# Reshaping a minibinder against a hemerythrin domain-containing protein

Our target was a hemerythrin domain-containing protein, or possibly one domain of it: MTHDRDVIQELTADHHDVDHTIERIDAVPPHDPERKRLVDRLTAELVAIAVAEEECVLPTVRDRVPDGRALVDREMHDLGEIERILAELAARDASDEDFDRLVGELKSAVARQEHDDEDGLFVTLHAAFSAEDLDTMGDEVRHAMQYARTRPHLQTPDTPPEYDLLSTASIDFVDGIRAFFHRHRHTRPAQ

Our starting point was a three-helix minibinder of 64 residues: MTREEKIQLLEDALEFVRENFPEVSEAMMEELRRRGLELVENSPAEDFNDDLKDLFLEVWRARR

Predicted complex (target, then binder):
Amino acid sequence: MTHDRDVIQELTADHHDVDHTIERIDAVPPHDPERKRLVDRLTAELVAIAVAEEECVLPTVRDRVPDGRALVDREMHDLGEIERILAELAARDASDEDFDRLVGELKSAVARQEHDDEDGLFVTLHAAFSAEDLDTMGDEVRHAMQYARTRPHLQTPDTPPEYDLLSTASIDFVDGIRAFFHRHRHTRPAQ
Amino acid sequence: MTREEKIQLLEDALEFVRENFPEVSEAMMEELRRRGLELVENSPAEDFNDDLKDLFLEVWRARR
Repeated sequence: MTHDRDVIQELTADHHDVDHTIERIDAVPPHDPERKRLVDRLTAELVAIAVAEEECVLPTVRDRVPDGRALVDREMHDLGEIERILAELAARDASDEDFDRLVGELKSAVARQEHDDEDGLFVTLHAAFSAEDLDTMGDEVRHAMQYARTRPHLQTPDTPPEYDLLSTASIDFVDGIRAFFHRHRHTRPAQ
Repeated sequence: MTREEKIQLLEDALEFVRENFPEVSEAMMEELRRRGLELVENSPAEDFNDDLKDLFLEVWRARR
């Protein structure tokens, strides 16, 4: 395939999409219902990134990078802050007196998360993994994000979801499942 | 992989989850089994291990 992006390229493109949606939000006057629609779009974009990092990136970094646990802990904190703010925004519309404050808090949390990705996680990925490994991780990220975007629950939440994707229990489950299926992947004898 | 080998991998994965993650609900276990059996019929042999792994991770995520 001629244009497959590696994991760093995929996540960088996702940061650009997030930044663009934030710019659109900033262009809409306070209390306009369009701000809520754009915040819901931003929520879907951020949830997809969080899912992709939790499933495809953070477990591998935790297990294979010497300082990976500290990096994963920082990433989990950043994404957890975003998740908390997204849950508060999901329960409100643009006319709510707290809405614009929460949008401001979200923008700050996103900027911190993007900075930590770009100056920490991506640098570590580039240094610690081969180009082939990064391409494989990119394929996994692409699949995870595509699936997340097509789920009706994530695209049109009626109630704030419980975002437990970044908990230690979630990382332990993901690590366990990946290890199980890796152990059971067989290279066949000569056929 | 033969069909029987795929089913065995599914059964082993379900037992792994039951033994190591008892907090997983019976509803989630039944969804994993049902959709895992669909993958047995629909996933090519060379893709099955990865497709089943992705299914388990997907269902775990969706439980929230």

Let's look at the site. The target offered a hydrophobic helical face made of F173, V174, I177, F180 and F181, flanked by S170 and R185. The binder covered it mainly with helices 1 and 3.

Every structure here was modeled, and every verdict on binding was predicted from the modeled interface rather than measured. Each step started from, and was compared with, the best design so far, which I'll call the reference.

## Step 1: F21V, L52M, W60G and R64L

Binder F21 and W60 both touched target F173, L52 met target F181, and R64 hydrogen-bonded to target S170. Predicted affinity decreased, so the starting design remained the reference. The variant could not be placed reliably, perhaps because it had lost aromatic cover for F173.

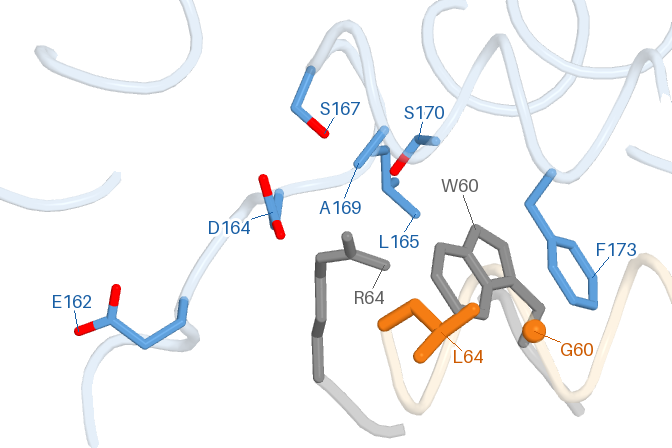
R64L and W60G are overlaid on the earlier pose near target S170 and F173, with old side chains gray, new ones orange and target residues blue. Throughout, dashed lines are the polar contacts of just the one model drawn; a bond that most other predictions lack is treated as absent in the text.

## Step 2: R35E, L57I, W60Y and A62K

Binder L57 lay against target V174 and I177, and W60 against target S170 and F173. A62 grazed target R151, while R35 had no lasting partner. The calculation favored this set, which became the reference.

The binder shifted, with I57 keeping the leucine's partners and Y60 meeting target F173 and V174. Helix 3 may have fitted better, though we can't credit any one change.

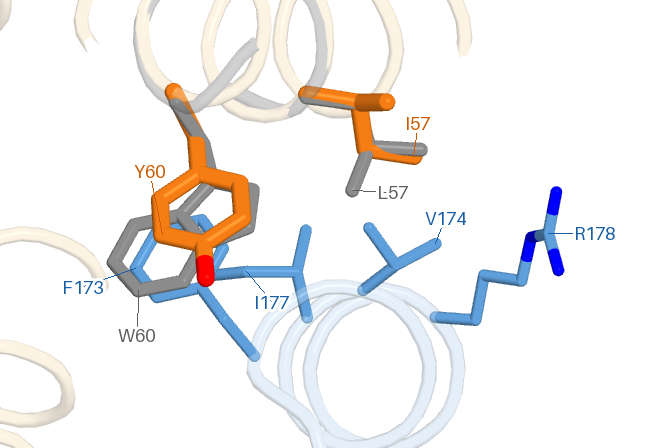
L57I and W60Y are shown in the new pose with target F173, V174 and I177.

## Step 3: N49G and F56V

Binder N49 hydrogen-bonded to the backbone of target F181 and H184, and F56 rested on target I177. Predicted affinity fell steeply, and both changes were dropped. No dependable pose emerged. Plausibly, the smaller residues gave up both a polar anchor and hydrophobic bulk.

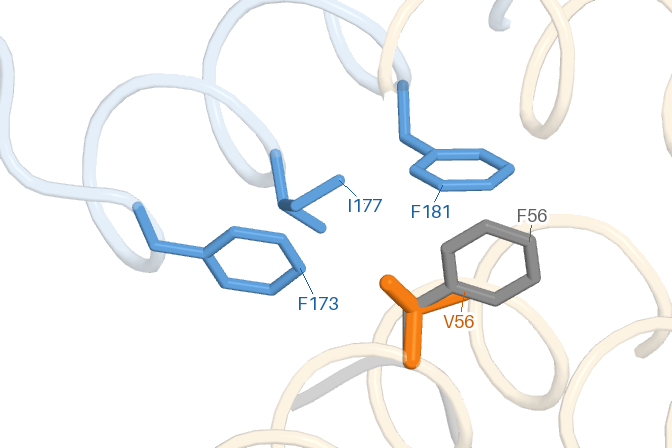
F56V is overlaid on the earlier pose near target F173, I177 and F181.

## Step 4: A13Q

In helix 1, A13 was tucked against target F180 and F181. This change alone was predicted to be very damaging and was discarded. The binder's placement became uncertain, probably because glutamine was too large and polar for that spot.

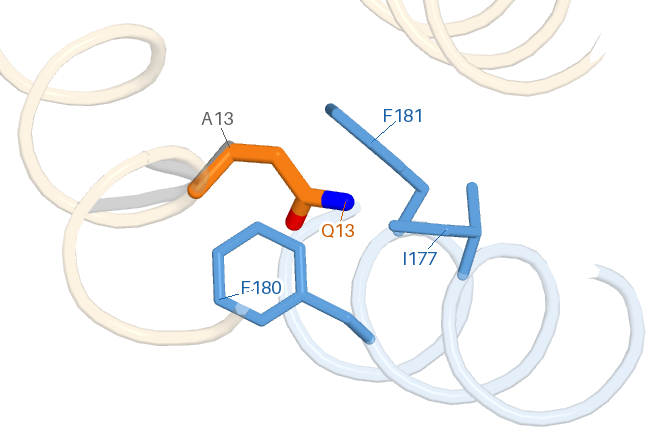
A13Q is overlaid on the earlier pose beside target I177, F180 and F181.

## Step 5: F16V, E19D, N49V and Y60G

Binder F16 covered target G176, I177 and F180, and Y60 covered target F173 and V174. N49 held the target backbone, and E19 made no persistent contact. The calculation strongly disfavored the set, and the reference stood. Without a trustworthy pose, I can only suspect the loss of the rings and the amide.

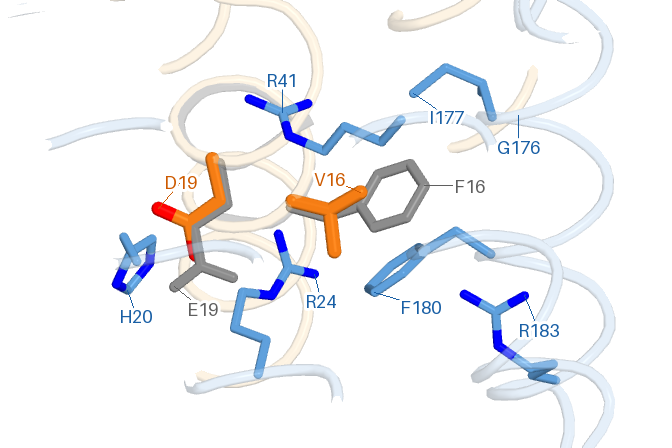
F16V and E19D are overlaid on the earlier pose with target R24, I177 and F180.

## Step 6: E19F and F56Q

Binder E19 had no regular partner, whereas F56 touched target I177. Predicted affinity decreased sharply, and neither change was kept. The model found no convincing arrangement. A polar amide at 56 may have suited the hydrophobic face poorly, though F19 could also have contributed.

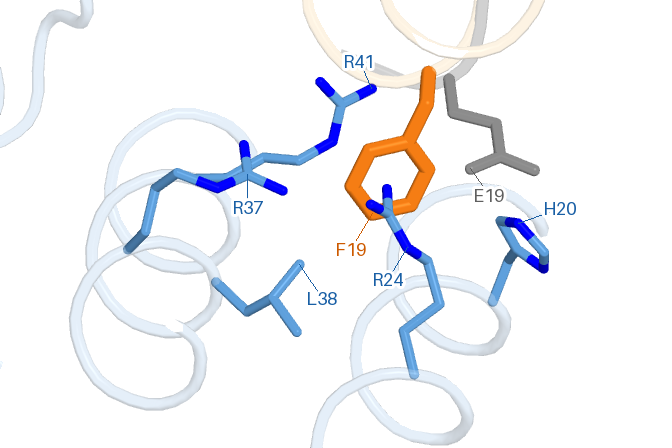
E19F is overlaid on the earlier pose near target H20, R24 and R41.

## Step 7: D54H

D54, in binder helix 3, had no stable contact with the target. Histidine was predicted to be advantageous and entered the reference.

In a shifted pose, H54 hydrogen-bonded to target E55 and leaned on target A144 and Y147, while binder E35 gained a hydrogen bond to target H153. The likely benefit was replacing a negative charge with a hydrogen-bond donor near a glutamate.

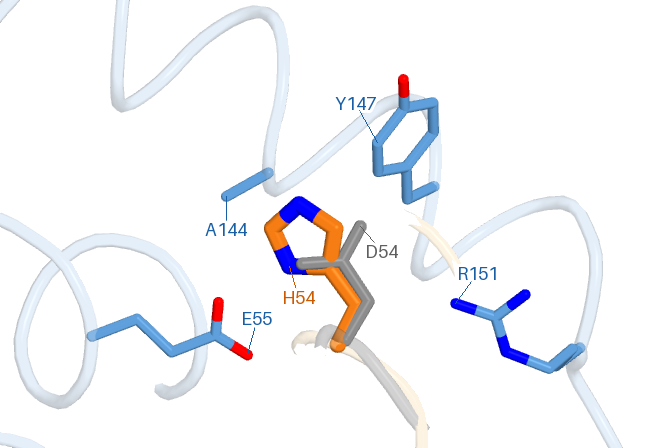
D54H is shown in the new pose with target E55, A144 and Y147.

## Step 8: E58A

Binder E58 touched target A148 and formed a salt bridge with target R151, while sitting near the like charge of target E55. Predicted affinity increased, and the change was carried forward. A58 now nestled against target L154. Relief from repulsion, together with that contact, apparently outweighed the lost bridge.

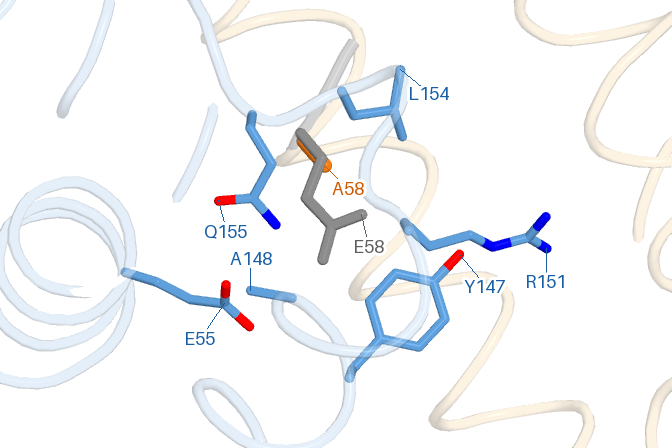
E58A is shown among target E55, A148, R151 and L154.

## Step 9: V24L and D51S

Binder V24 only brushed target F173, as D51 did target Y147. The pair was favored by the calculation and joined the reference.

L24 made fuller contact with F173, S51 formed a backbone hydrogen bond with Y147, and binder D47 gained a salt bridge to target R185. Leucine's longer reach may have helped, but neither change was tried alone.

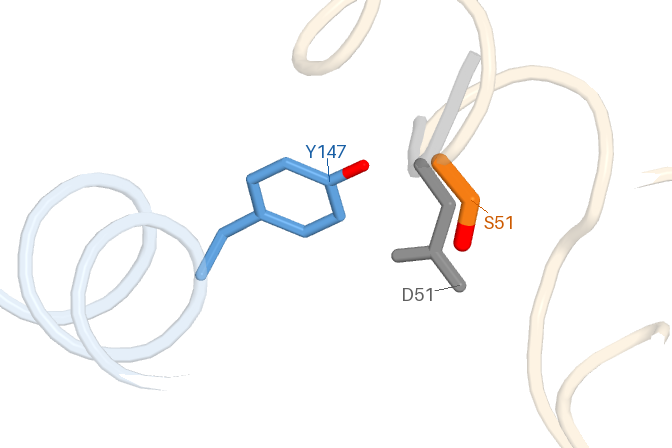
D51S is shown beside target Y147.

## Step 10: R61I

Binder R61 lay along target A50 and V51 and formed salt bridges with target E54 and E83. Isoleucine was predicted to be highly damaging, so arginine stayed. I61 still touched E54 but could not pair with its charge, and binder K62 and R63 lost bonds to target D158. This acidic patch seemed to need a long, positive side chain.

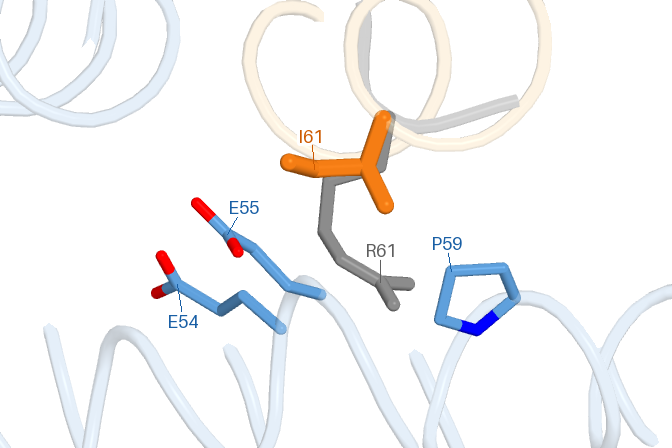
R61I is shown in the new pose with target E54, E55 and P59.

## Step 11: F21Y, D47V, D50E and K62L

Binder F21 touched target D172 and F173, and both aspartates paired with target R185. Binder K62 engaged target L154, T156 and D158. A large decrease in predicted affinity ruled the set out. The pose was unresolved, so disrupted salt bridges were only a possible explanation.

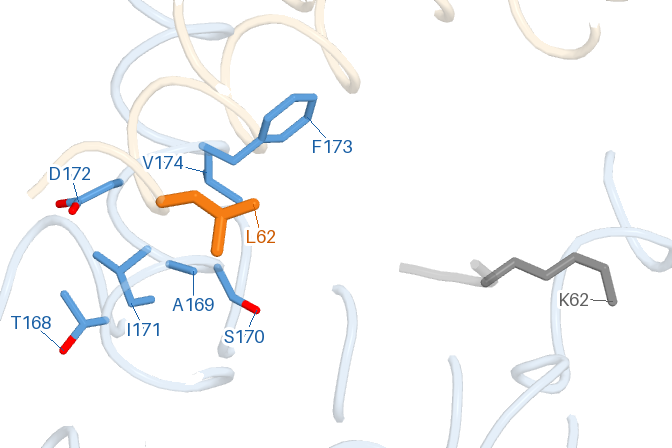
K62L is overlaid on the earlier pose with target S170, D172 and F173.

## Step 12: L9K, L39F, K53A and F56L

Binder L9 sat against target F180, F181 and H184, K53 against target R178 and F181, and F56 against target I177. L39 skimmed target R151. The combination was heavily disfavored by the calculation and set aside. No reliable complex was modeled, although placing a lysine among aromatic rings could have been costly.

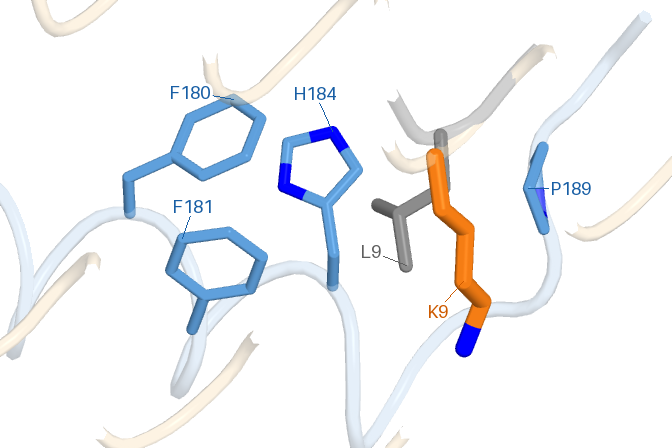
L9K is overlaid on the earlier pose near target F180, F181 and H184.

## Step 13: N49T and H54F

Binder N49 hydrogen-bonded to target R185 and the F181 backbone, and H54 to target E55. Predicted affinity dropped greatly, leaving the reference in place. T49 still touched F181, and F54 met target H143, A144 and Y147, but the hydrogen bonds were gone. Packing alone apparently could not replace them.

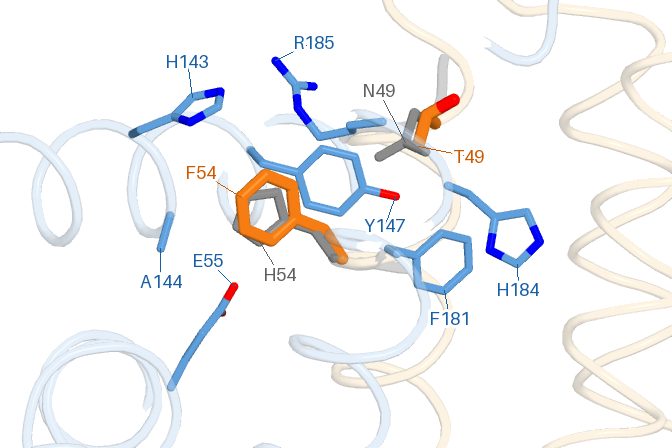
H54F and N49T are shown with target E55, Y147, F181 and R185.

## Step 14: E31D and L52F

Binder E31 made glancing contact with target L154, and L52 rested against target F181. The pair was predicted to be severely damaging and was not retained. The binder had no well-defined placement. Crowding by the larger ring at 52 was one possibility.

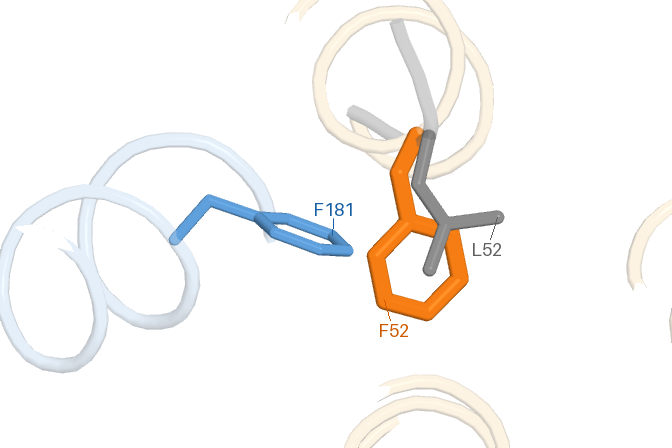
L52F is overlaid on the earlier pose beside target F181.

## Step 15: F21Y, N49Q, S51D and K53R

Binder F21 met target D172 and F173, N49 held target F181 and R185, S51 bonded to target Y147, and K53 touched target R178 and F181. The calculation strongly disfavored these changes, and none survived.

Q49 kept the backbone bond but lost R185, Y21 lost D172, and binder L24 and D47 lost their partners. New contacts, including a hydrogen bond from D51 to target H143, seemingly did not compensate.

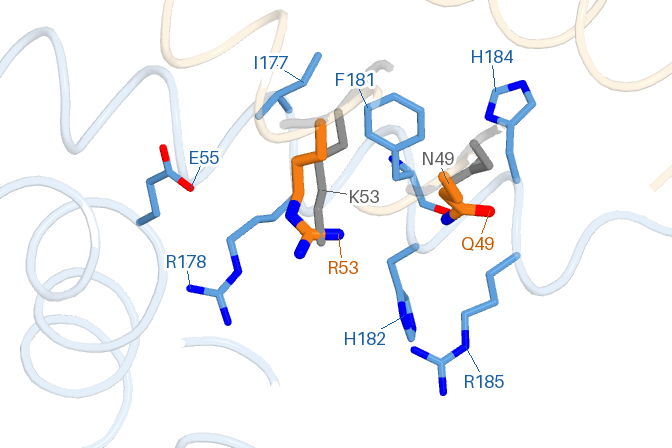
N49Q and K53R are shown with target R178, F181 and R185.

## Step 16: A27E

A27, in binder helix 2, had no consistent target contact. Glutamate was predicted to be tolerated, with about the same affinity, and the reference kept alanine. E27 found no partner either, which probably explained the indifference, although binder D47 lost its bridge to target R185.

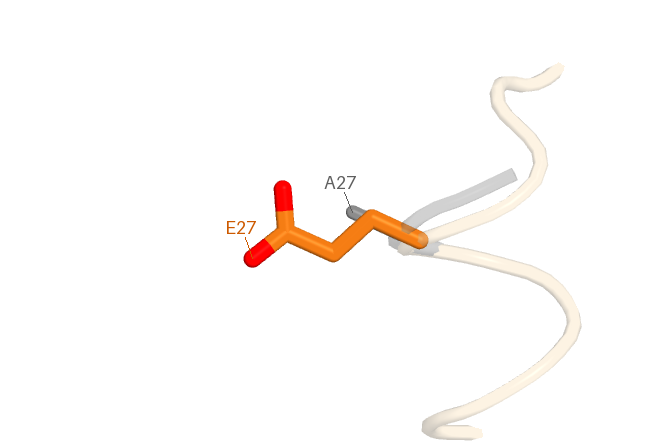
A27E is shown with no target residue near enough to draw.

## Step 17: H54Y

Recall that binder H54 hydrogen-bonded to target E55 and touched target A144 and Y147. With tyrosine, predicted affinity decreased greatly, so histidine remained. Y54 contacted target E55, H143 and A144 without that hydrogen bond. Together with the phenylalanine variant, this suggested that histidine's size and donor position mattered more than simply having a ring.

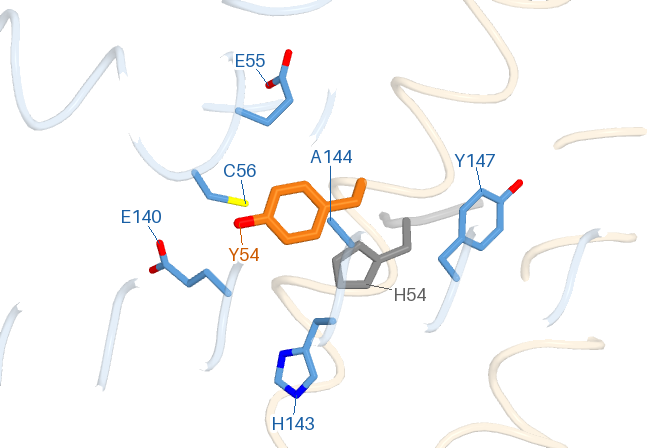
H54Y is shown among target E55, H143, A144 and Y147.

## Step 18: F21H, D47G, L52M and R64Y

Binder F21 touched target D172 and F173, D47 paired with target R185, and L52 met target F181. R64 formed salt bridges with target E54 and E83 and also contacted target L166 and S170. The set was predicted to be very damaging and was rejected.

The pose moved. H21 and M52 kept their aromatic partners, but G47 lost contact, Y64 only grazed target E162, and binder N49 released F181. The missing salt bridges probably contributed.

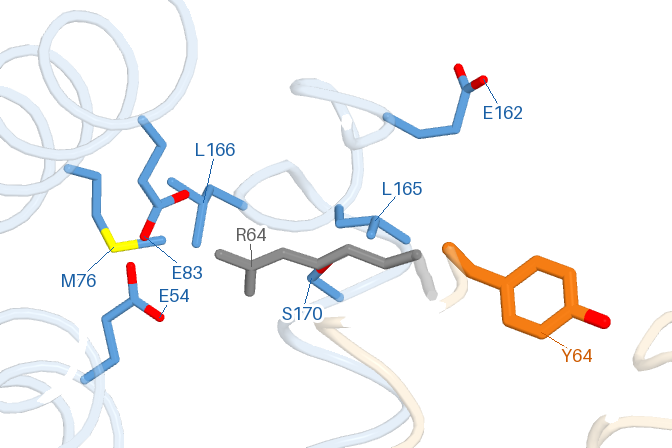
R64Y is shown with target E54, E83, E162 and S170.

## The final design and what this target wants

The best design came from step 9 and carried V24L, R35E, D51S, D54H, L57I, E58A, W60Y and A62K. Its predicted affinity was far above that of the start, and its interface was modeled with confidence.

Here is its sequence: MTREEKIQLLEDALEFVRENFPELSEAMMEELRREGLELVENSPAEDFNDSLKHLFIAVYRKRR

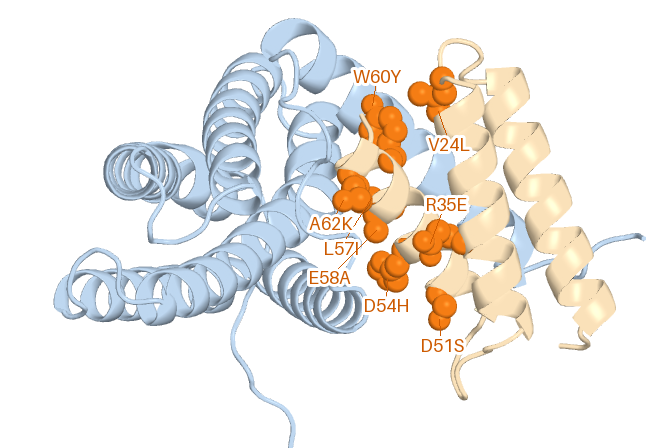
The final complex is shown with the target pale blue, the binder pale orange and side chains that differ from the start as orange spheres.

So what should we take home? First, the predictions favored hydrophobic cover for the target helix from F173 to F181. Binder L9, F16, V17, F21, L24, L52, F56, I57 and Y60 supplied it, along with a small alanine at 13.

Second, they favored well-placed polar partners around that face. Single changes supported binder histidine at 54 and an uncharged alanine at 58, near target E55, and arginine at 61 for target E54 and E83. With less direct evidence, the model also paired binder D47, N49 and D50 with target R185, binder K62 and R63 with target D158, and binder R64 with target E54 and E83.

Finally, the predictions argued against a bulky polar residue at binder position 13, a larger ring at 54, an acid at 54 or 58, and a short hydrophobic residue at 61. Stripping away the binder's interface rings or replacing N49 also looked unfavorable, though those changes were only ever tried in groups.